Q: The target is a RelE-family toxin from an Actinomycetes toxin-antitoxin system: MIRGFGFHPEARAEFFADVEWYDERELGVGARFEIAVREAIDAAVDSPDSWGVWPGWERSPAVRSKRVNGFPYRVVYFVTGEQLAVVAIAYAKRRPGYWRERINP

The starting nanobody, numbered sequentially, is: QLQLVETGGGLVKPGGSLRLSCVVSGFRSRNIFIAWVRQAPGKELEWVSSIFWADGSAYYEDSVKGRFTISTDNAKNTLYLQMSSLKPEDTAVYYCARRVPLGGPYGYDHWGQGTQVTVSS

The predicted pose of the binder on its target:
Amino acid sequence: MIRGFGFHPEARAEFFADVEWYDERELGVGARFEIAVREAIDAAVDSPDSWGVWPGWERSPAVRSKRVNGFPYRVVYFVTGEQLAVVAIAYAKRRPGYWRERINP
Amino acid sequence: QLQLVETGGGLVKPGGSLRLSCVVSGFRSRNIFIAWVRQAPGKELEWVSSIFWADGSAYYEDSVKGRFTISTDNAKNTLYLQMSSLKPEDTAVYYCARRVPLGGPYGYDHWGQGTQVTVSS
């Protein structure tokens, strides 16, 4: 049973930068992005095994992703103990698997 | 509106050092990535280094690790690229640019004018 979540520091920095970028384009969109990301994380916390495994990922720990509704992003995560580790808030056009060095249980 | 201005380029001998500056203005917050990107004559743009300004976390392309250091001076709203052990292959125009998610893996939406670095005997 998952009891909480945390961001990898690089994932948190990238997330904050993208929030800033959205708010620069239209005030309030960054806030909506934050909410959508949090809802995706909550869904992963509630059902950590229900979301798709990252394509081609054959290592432990399993790495999964959850779509961020309304934005071209996925929450990329793995489980360590009773914690969900968010390793990326991955924009769809980024190189697939750019976060692989962040998998540090 | 975000603006970036590079300075500090010049001619330097192999093995020498040079420090580039990127003065930043017009930002809303320091929750931004600033990158150094370079373009050698006749070559495509190449990412060199990035920093998340808010916390100073820095990232480097493999060929410059151990030779280049990116840092900040928040009192002057300036980011630096300290370059040492310079090689002829480092010859390029160096830009500072703000990284954004749109436009592919490392899209950039604000650029400085660039500063020339020439490493030559």
């Amino acid at each position: 049973m998952i009891r909480g979540f945390g961001f990898h520091p690089e994932a948190r920095a990238e997330f904050f930068a993208d929030v800033e970028w959205y708010d620069e384009r239209e005030l309030g969109v960054g806030a909506r992005f934050e909410i959508a990301v949090r809802e995706a994380i909550d869904a992963a916390v509630d059902s950590p095994d229900s979301w798709g495994v990252w394509p081609g990922w054959e290592r432990s720990p399993a790495v999964r992703s959850k779509r961020v509704n309304g934005f071209p992003y996925r929450v990329v995560y793995f489980v360590t103990g009773e914690q969900l580790a968010v390793v990326a808030i991955a924009y769809a056009k980024r190189r697939p698997g750019y976060w692989r060095e962040r998998i540090n249980p | 509106q975000l603006q970036l201005v590079e300075t500090g380029g010049g001619l330097v001998k192999p093995g020498g050092s040079l420090r580039l500056s990127c003065v930043v203005s017009g930002f809303r917050s320091r929750n931004i990535f600033i990158a150094w990107v370079r373009q050698a004559p006749g070559k495509e743009l190449e990412w060199v280094s990035s920093i998340f300004w808010a916390d100073g976390s820095a990232y480097y392309e493999d060929s410059v690790k151990g030779r280049f250091t990116i840092s900040t001076d928040n009192a002057k709203n300036t980011l630096y690229l300290q370059m040492s052990s310079l090689k002829p292959e480092d010859t390029a125009v160096y830009y500072c640019a703000r990284r954004v998610p749109l436009g592919g893996p490392y899209g950039y939406d604000h650029w400085g004018q660039g500063t020339q670095v020439t490493v030559s005997s």

Every structure and effect on binding here is a computed prediction, not a measurement.

Were the binder to carry P101S+P105E in CDR3, how would it fare?

A: The starting design has no reliable pose, so neither proline has assignable contacts. The mutant is predicted to fare far better and becomes the parent sequence. S101 hydrogen-bonds to target D18, and E105 packs against target R95, forming a salt bridge. Removing prolines may let the loop adapt, though this pair cannot apportion credit.

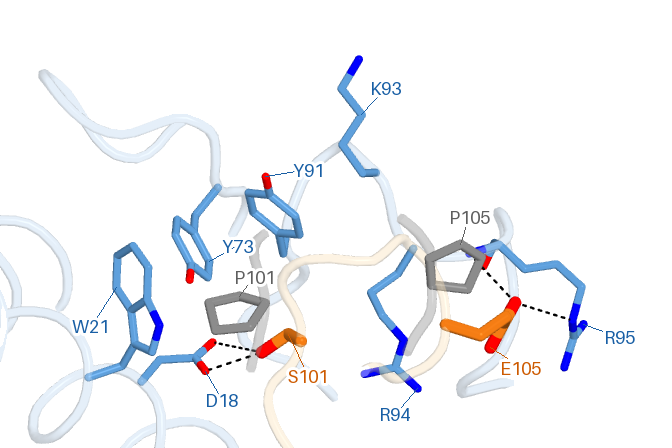
P101S+P105E, with old side chains gray, new ones orange and target residues, including D18 and R95, blue. Throughout, dashed lines are the polar contacts of just the one model drawn; some don't hold up in repeat predictions, and the text doesn't count them.

Q: Tell me if G107F compromises binding.

A: G107, in CDR3, makes no lasting target contact. Yes, predicted binding is weaker. Phenylalanine finds no partner either, so contacts don't explain the loss.

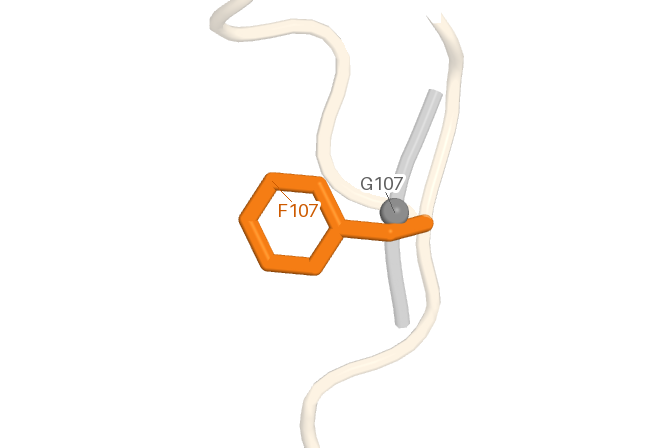
G107F, with no target residue near enough to draw.

Q: What is your verdict on S101P: help, hindrance or neither?

A: S101 hydrogen-bonds to target D18. Restoring proline is a large predicted hindrance. It rests against D18 without that bond, suggesting that serine's hydroxyl or freer backbone matters.

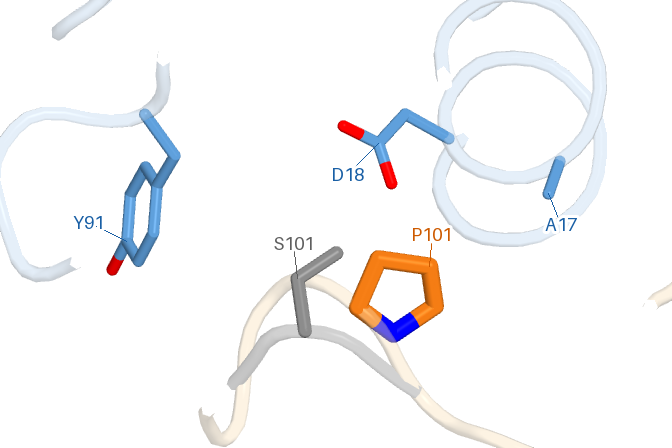
S101P beside target A17, D18 and Y91.

Q: How would E105R fare against the parent sequence?

A: E105 pairs with target R95. Reversing its charge is expected to do far better, and this mutant becomes the parent sequence. R105 lies against target Y91, plausibly because arginine's flat, charged tip suits an aromatic ring. Binder S101 trades its bond to target D18 for packing on target E14, while binder R99 gains a salt bridge to E14 and binder L102 a backbone hydrogen bond to D18. The benefit may thus come from resettling the whole loop.

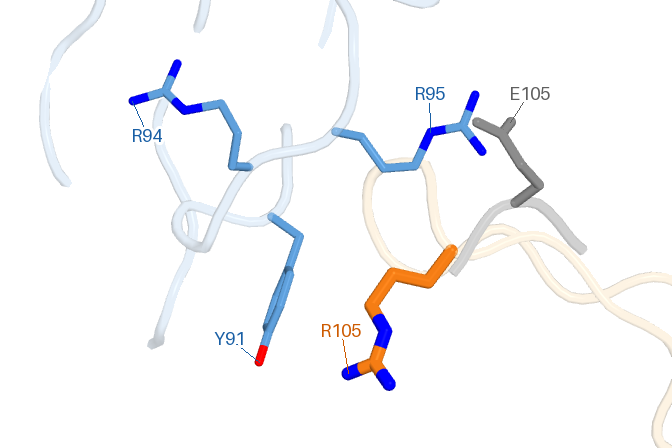
E105R beside target Y91, R94 and R95.

Q: Does F52M compromise binding?

A: F52, in CDR2, rests on target A13. Yes, predicted binding suffers badly, and no dependable pose remains. A rigid ring probably covers that small helix residue better than flexible methionine does.

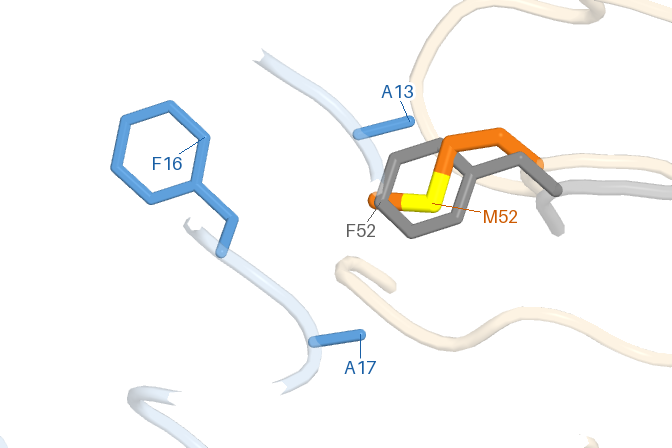
F52M with target A13, F16 and A17.

Q: Is S101K a help, a hindrance or neither?

A: S101 now sits against target E14. Lysine is a major predicted hindrance, leaving the binder's placement uncertain. Despite the acidic neighbours, there may be too little room for a long side chain.

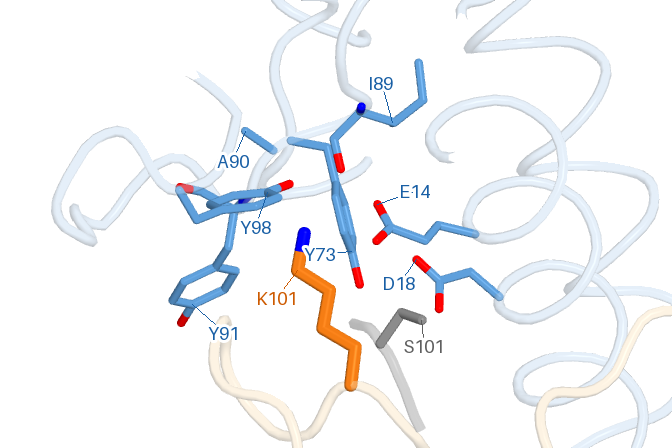
S101K laid onto the parent's pose, near target E14, D18 and Y91.

Q: Were the binder to carry N31Y, how would it compare?

A: N31, in CDR1, touches target F16. The mutant is likely on par with the parent sequence, which stays unchanged. Tyrosine keeps that contact, and binder R99 loses its salt bridge to target E14 without evident net cost.

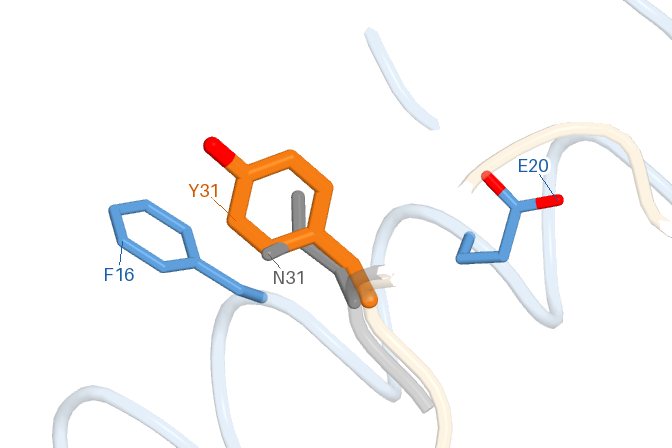
N31Y beside target F16 and E20.

Q: Tell me whether R98P+R105P compromises binding.

A: In CDR3, R98 forms a salt bridge with target E24, near the like-charged target R25, while R105 contacts target Y91. Yes, computed binding is severely compromised, with no trustworthy pose. Lost arginine contacts or a stiffened loop could be responsible, but neither replacement is isolated.

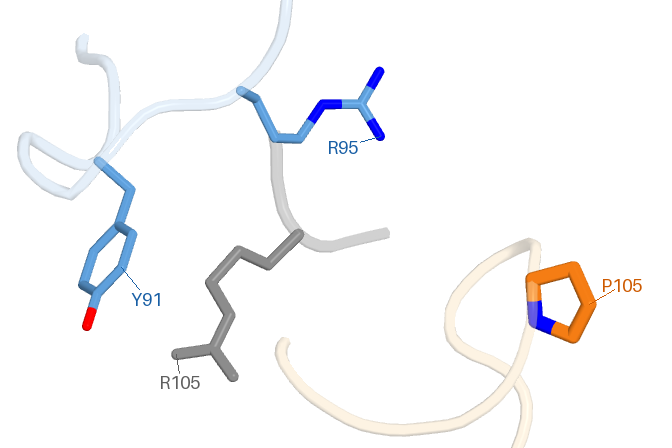
R105P from the double mutant, overlaid on the parent's pose near target Y91 and R95.

Q: Could you give your verdict on Y106M?

A: Y106, in CDR3, hydrogen-bonds to target E14 and packs against it and target Y98. Methionine is predicted to be a large hindrance. It only grazes target R94, and binder L102 and G103 lose their backbone bonds to target D18 and Y91. Tyrosine's ring and hydroxyl probably anchor the loop.

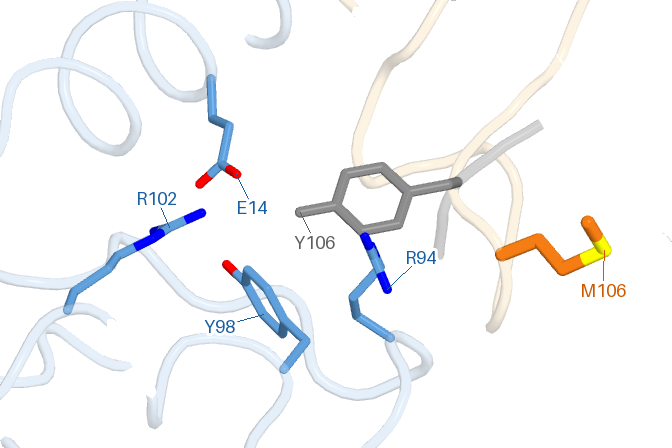
Y106M among target E14, R94, Y98 and R102.

Q: How would the binder fare with G104Y?

A: G104, in CDR3, just brushes target Y98. The mutant is likely worse than the parent sequence. Tyrosine packs against target R95 and P96 and bonds backbone to backbone with R95. However, binder V100 leaves target W21 and binder L102 loses its bond to target D18, apparently a poor exchange.

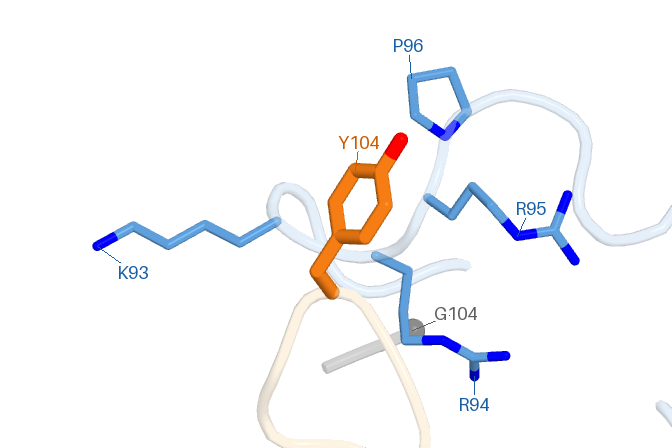
G104Y near target R95 and P96, with the old binder laid onto the new pose.

Q: Does I32N weaken binding?

A: I32, in CDR1, hardly reaches target E20. Yes, modelled binding falls sharply. Asparagine only skims target E20 and E24, while binder L102 and G103 lose their backbone bonds to target D18 and Y91. Local contacts explain little; isoleucine may support the binder's own loops.

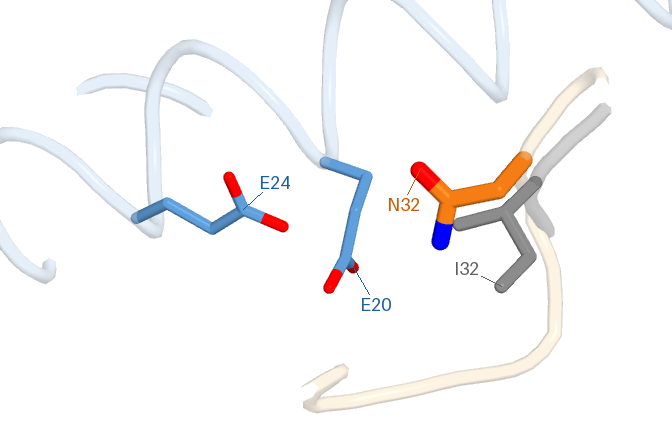
I32N beside target E20 and E24.

Q: Would N31F help, hinder or do neither?

A: N31 lies against target F16. Phenylalanine is expected to hinder greatly. It meets target F7, F15 and R38 in a shifted pose, and binder R99 loses its salt bridge. Since tyrosine is tolerated, size alone is an unlikely cause; the more hydrophobic ring may draw the binder toward another patch.

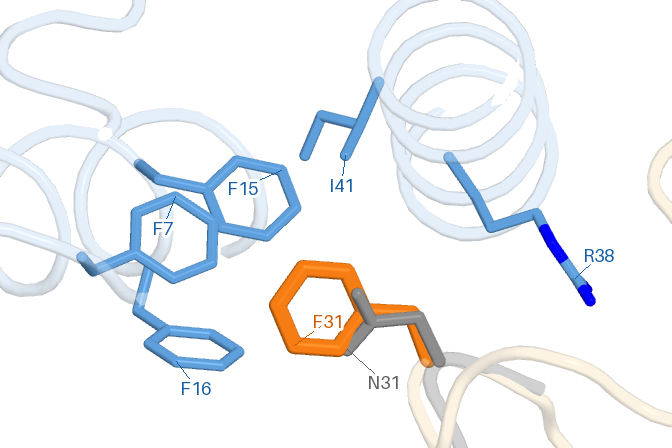
N31F near target F7, F15 and R38, with the old binder laid onto the new pose.

Q: How would R99H compare with the parent sequence?

A: R99, in CDR3, forms a salt bridge with target E14. The mutant is likely far worse and has no reliable pose. Histidine is shorter and mostly neutral, but N31Y loses the same bridge harmlessly, so arginine may also help shape the loop.

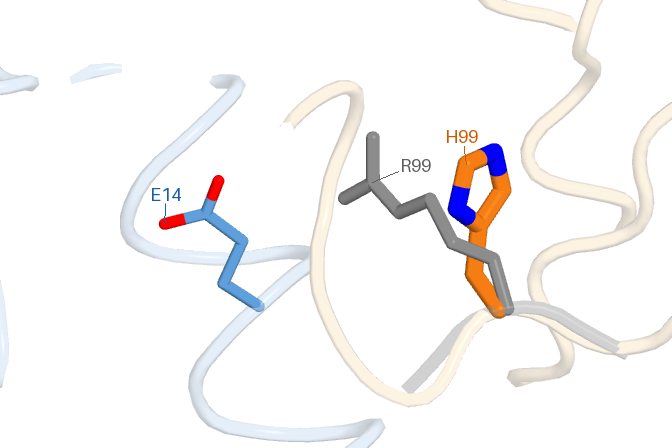
R99H overlaid on the parent's pose beside target E14.

Q: Tell me if F33M compromises binding.

A: F33, in CDR1, covers target A13, E14 and A17. Yes, predicted binding is much weaker. Methionine retains only A13 of these, and the pose moves. The helix's small alanines seem to offer a shallow surface suited to a broad ring.

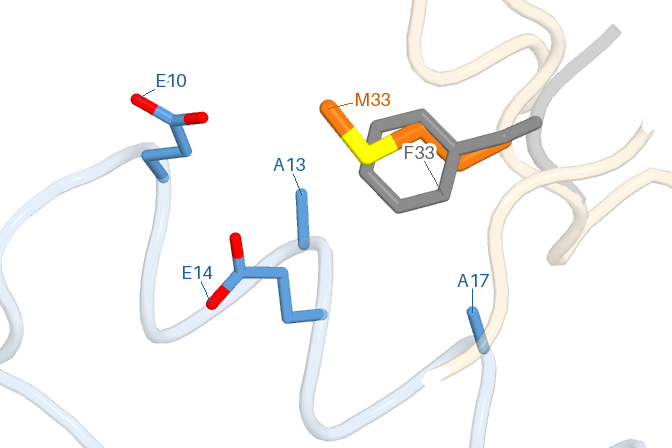
F33M with target E10, A13, E14 and A17.

Q: What is your verdict on R28N+R105K?

A: R28, in CDR1, pairs with target E20, and R105 leans on target Y91. The combination is a large predicted hindrance. In a shifted pose, N28 scarcely touches E20, and K105 merely grazes target K93, R94 and R95. Either the lost salt bridge or the lost aromatic contact could contribute.

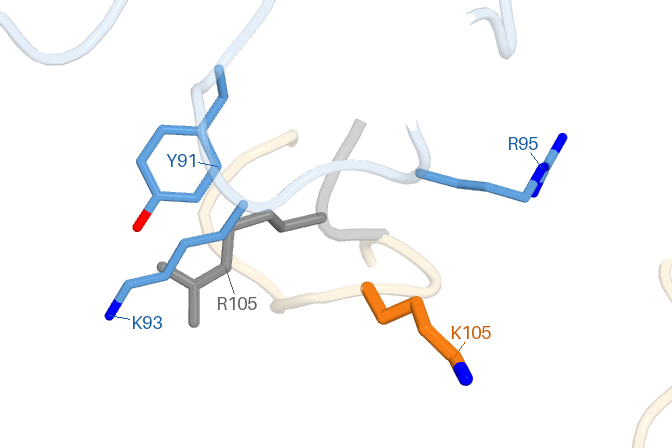
R105K from the double mutant, near target Y91, K93 and R95.

Q: Were the binder to carry F33I+S101K, how would it fare?

A: F33 spans target A13, E14 and A17, and S101 also meets E14. It would likely fare far worse, with no settled placement. S101K is very damaging alone, so this says little about isoleucine.

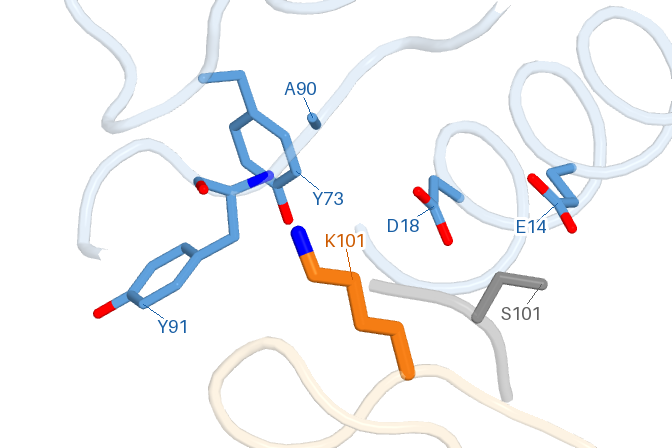
S101K from the double mutant, laid onto the parent's pose near target E14, D18 and Y91.

Q: Does F52L+G104Q compromise binding?

A: F52 contacts target A13, and G104 lightly touches target Y98. Yes, the computed loss is large, and no credible pose emerges. Removing the ring and replacing the flexible glycine may both cost something, but their shares are unknown.

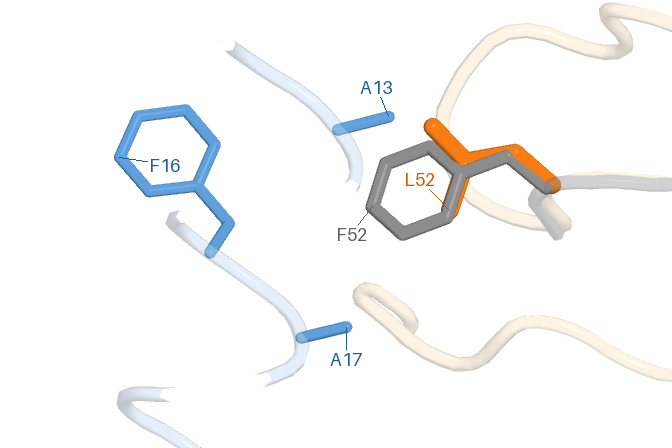
F52L from the double mutant, overlaid on the parent's pose near target A13, F16 and A17.

Q: Is L102I+G104P a help, a hindrance or neither?

A: In CDR3, L102 packs against target W21 and bonds through its backbone to target D18, while G104 skims target Y98. The pair is a major predicted hindrance. I102 keeps that bond and touches target D18, W21, Y22 and Y91, but P104 has no stable contact, and binder G103 loses its backbone bond to Y91. Loop distortion may outweigh the extra packing, though neither replacement can be singled out.

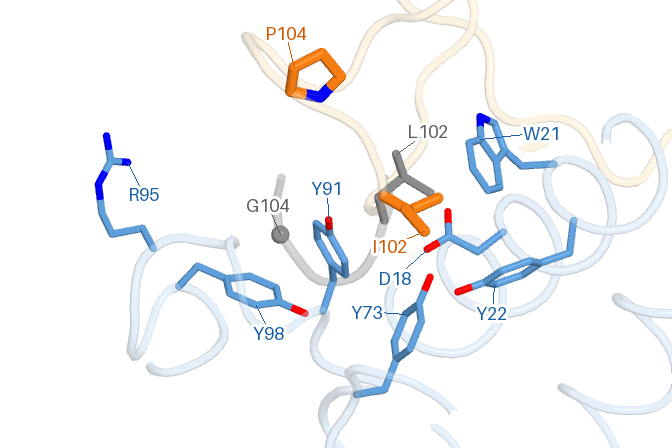
L102I+G104P among target D18, W21, Y22, Y91 and Y98.

Q: Which design comes out best overall?

A: The one carrying P101S+P105R relative to the start, with arginine arriving by way of glutamate. It has a confidently modelled interface and is predicted to bind far better than the starting nanobody: QLQLVETGGGLVKPGGSLRLSCVVSGFRSRNIFIAWVRQAPGKELEWVSSIFWADGSAYYEDSVKGRFTISTDNAKNTLYLQMSSLKPEDTAVYYCARRVSLGGRYGYDHWGQGTQVTVSS

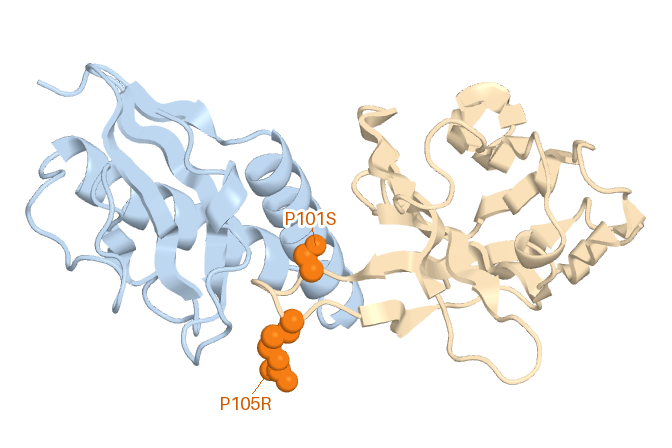
The final complex, target pale blue and binder pale orange, with the P101S+P105R side chains as orange spheres.

Q: What does this target want from a binder?

A: The predictions favor a CDR3 that links the target's acidic helical face to its Y91 and Y98. That means a small serine at binder position 101, arginine at 105 against target Y91, and tyrosine at 106 against target E14 and Y98. Binder V100 and L102 supply hydrophobic contact with target W21, while the backbones of binder L102 and G103 bond to target D18 and Y91.

Around that loop, they favor phenylalanines at binder positions 33 and 52 over the helix's alanine patch, and arginines at 28, 98 and 99 facing target E20, E24 and E14, although only position 99 is varied alone. Binder I32 is best kept, and position 31 accepts asparagine or tyrosine.

They disfavor phenylalanine at 31, methionine in place of the contacting rings, proline or lysine at 101, and bulky replacements for the glycines at 104 and 107. Added contacts appear to be a poor bargain when the loop gives up its existing backbone bonds to make them.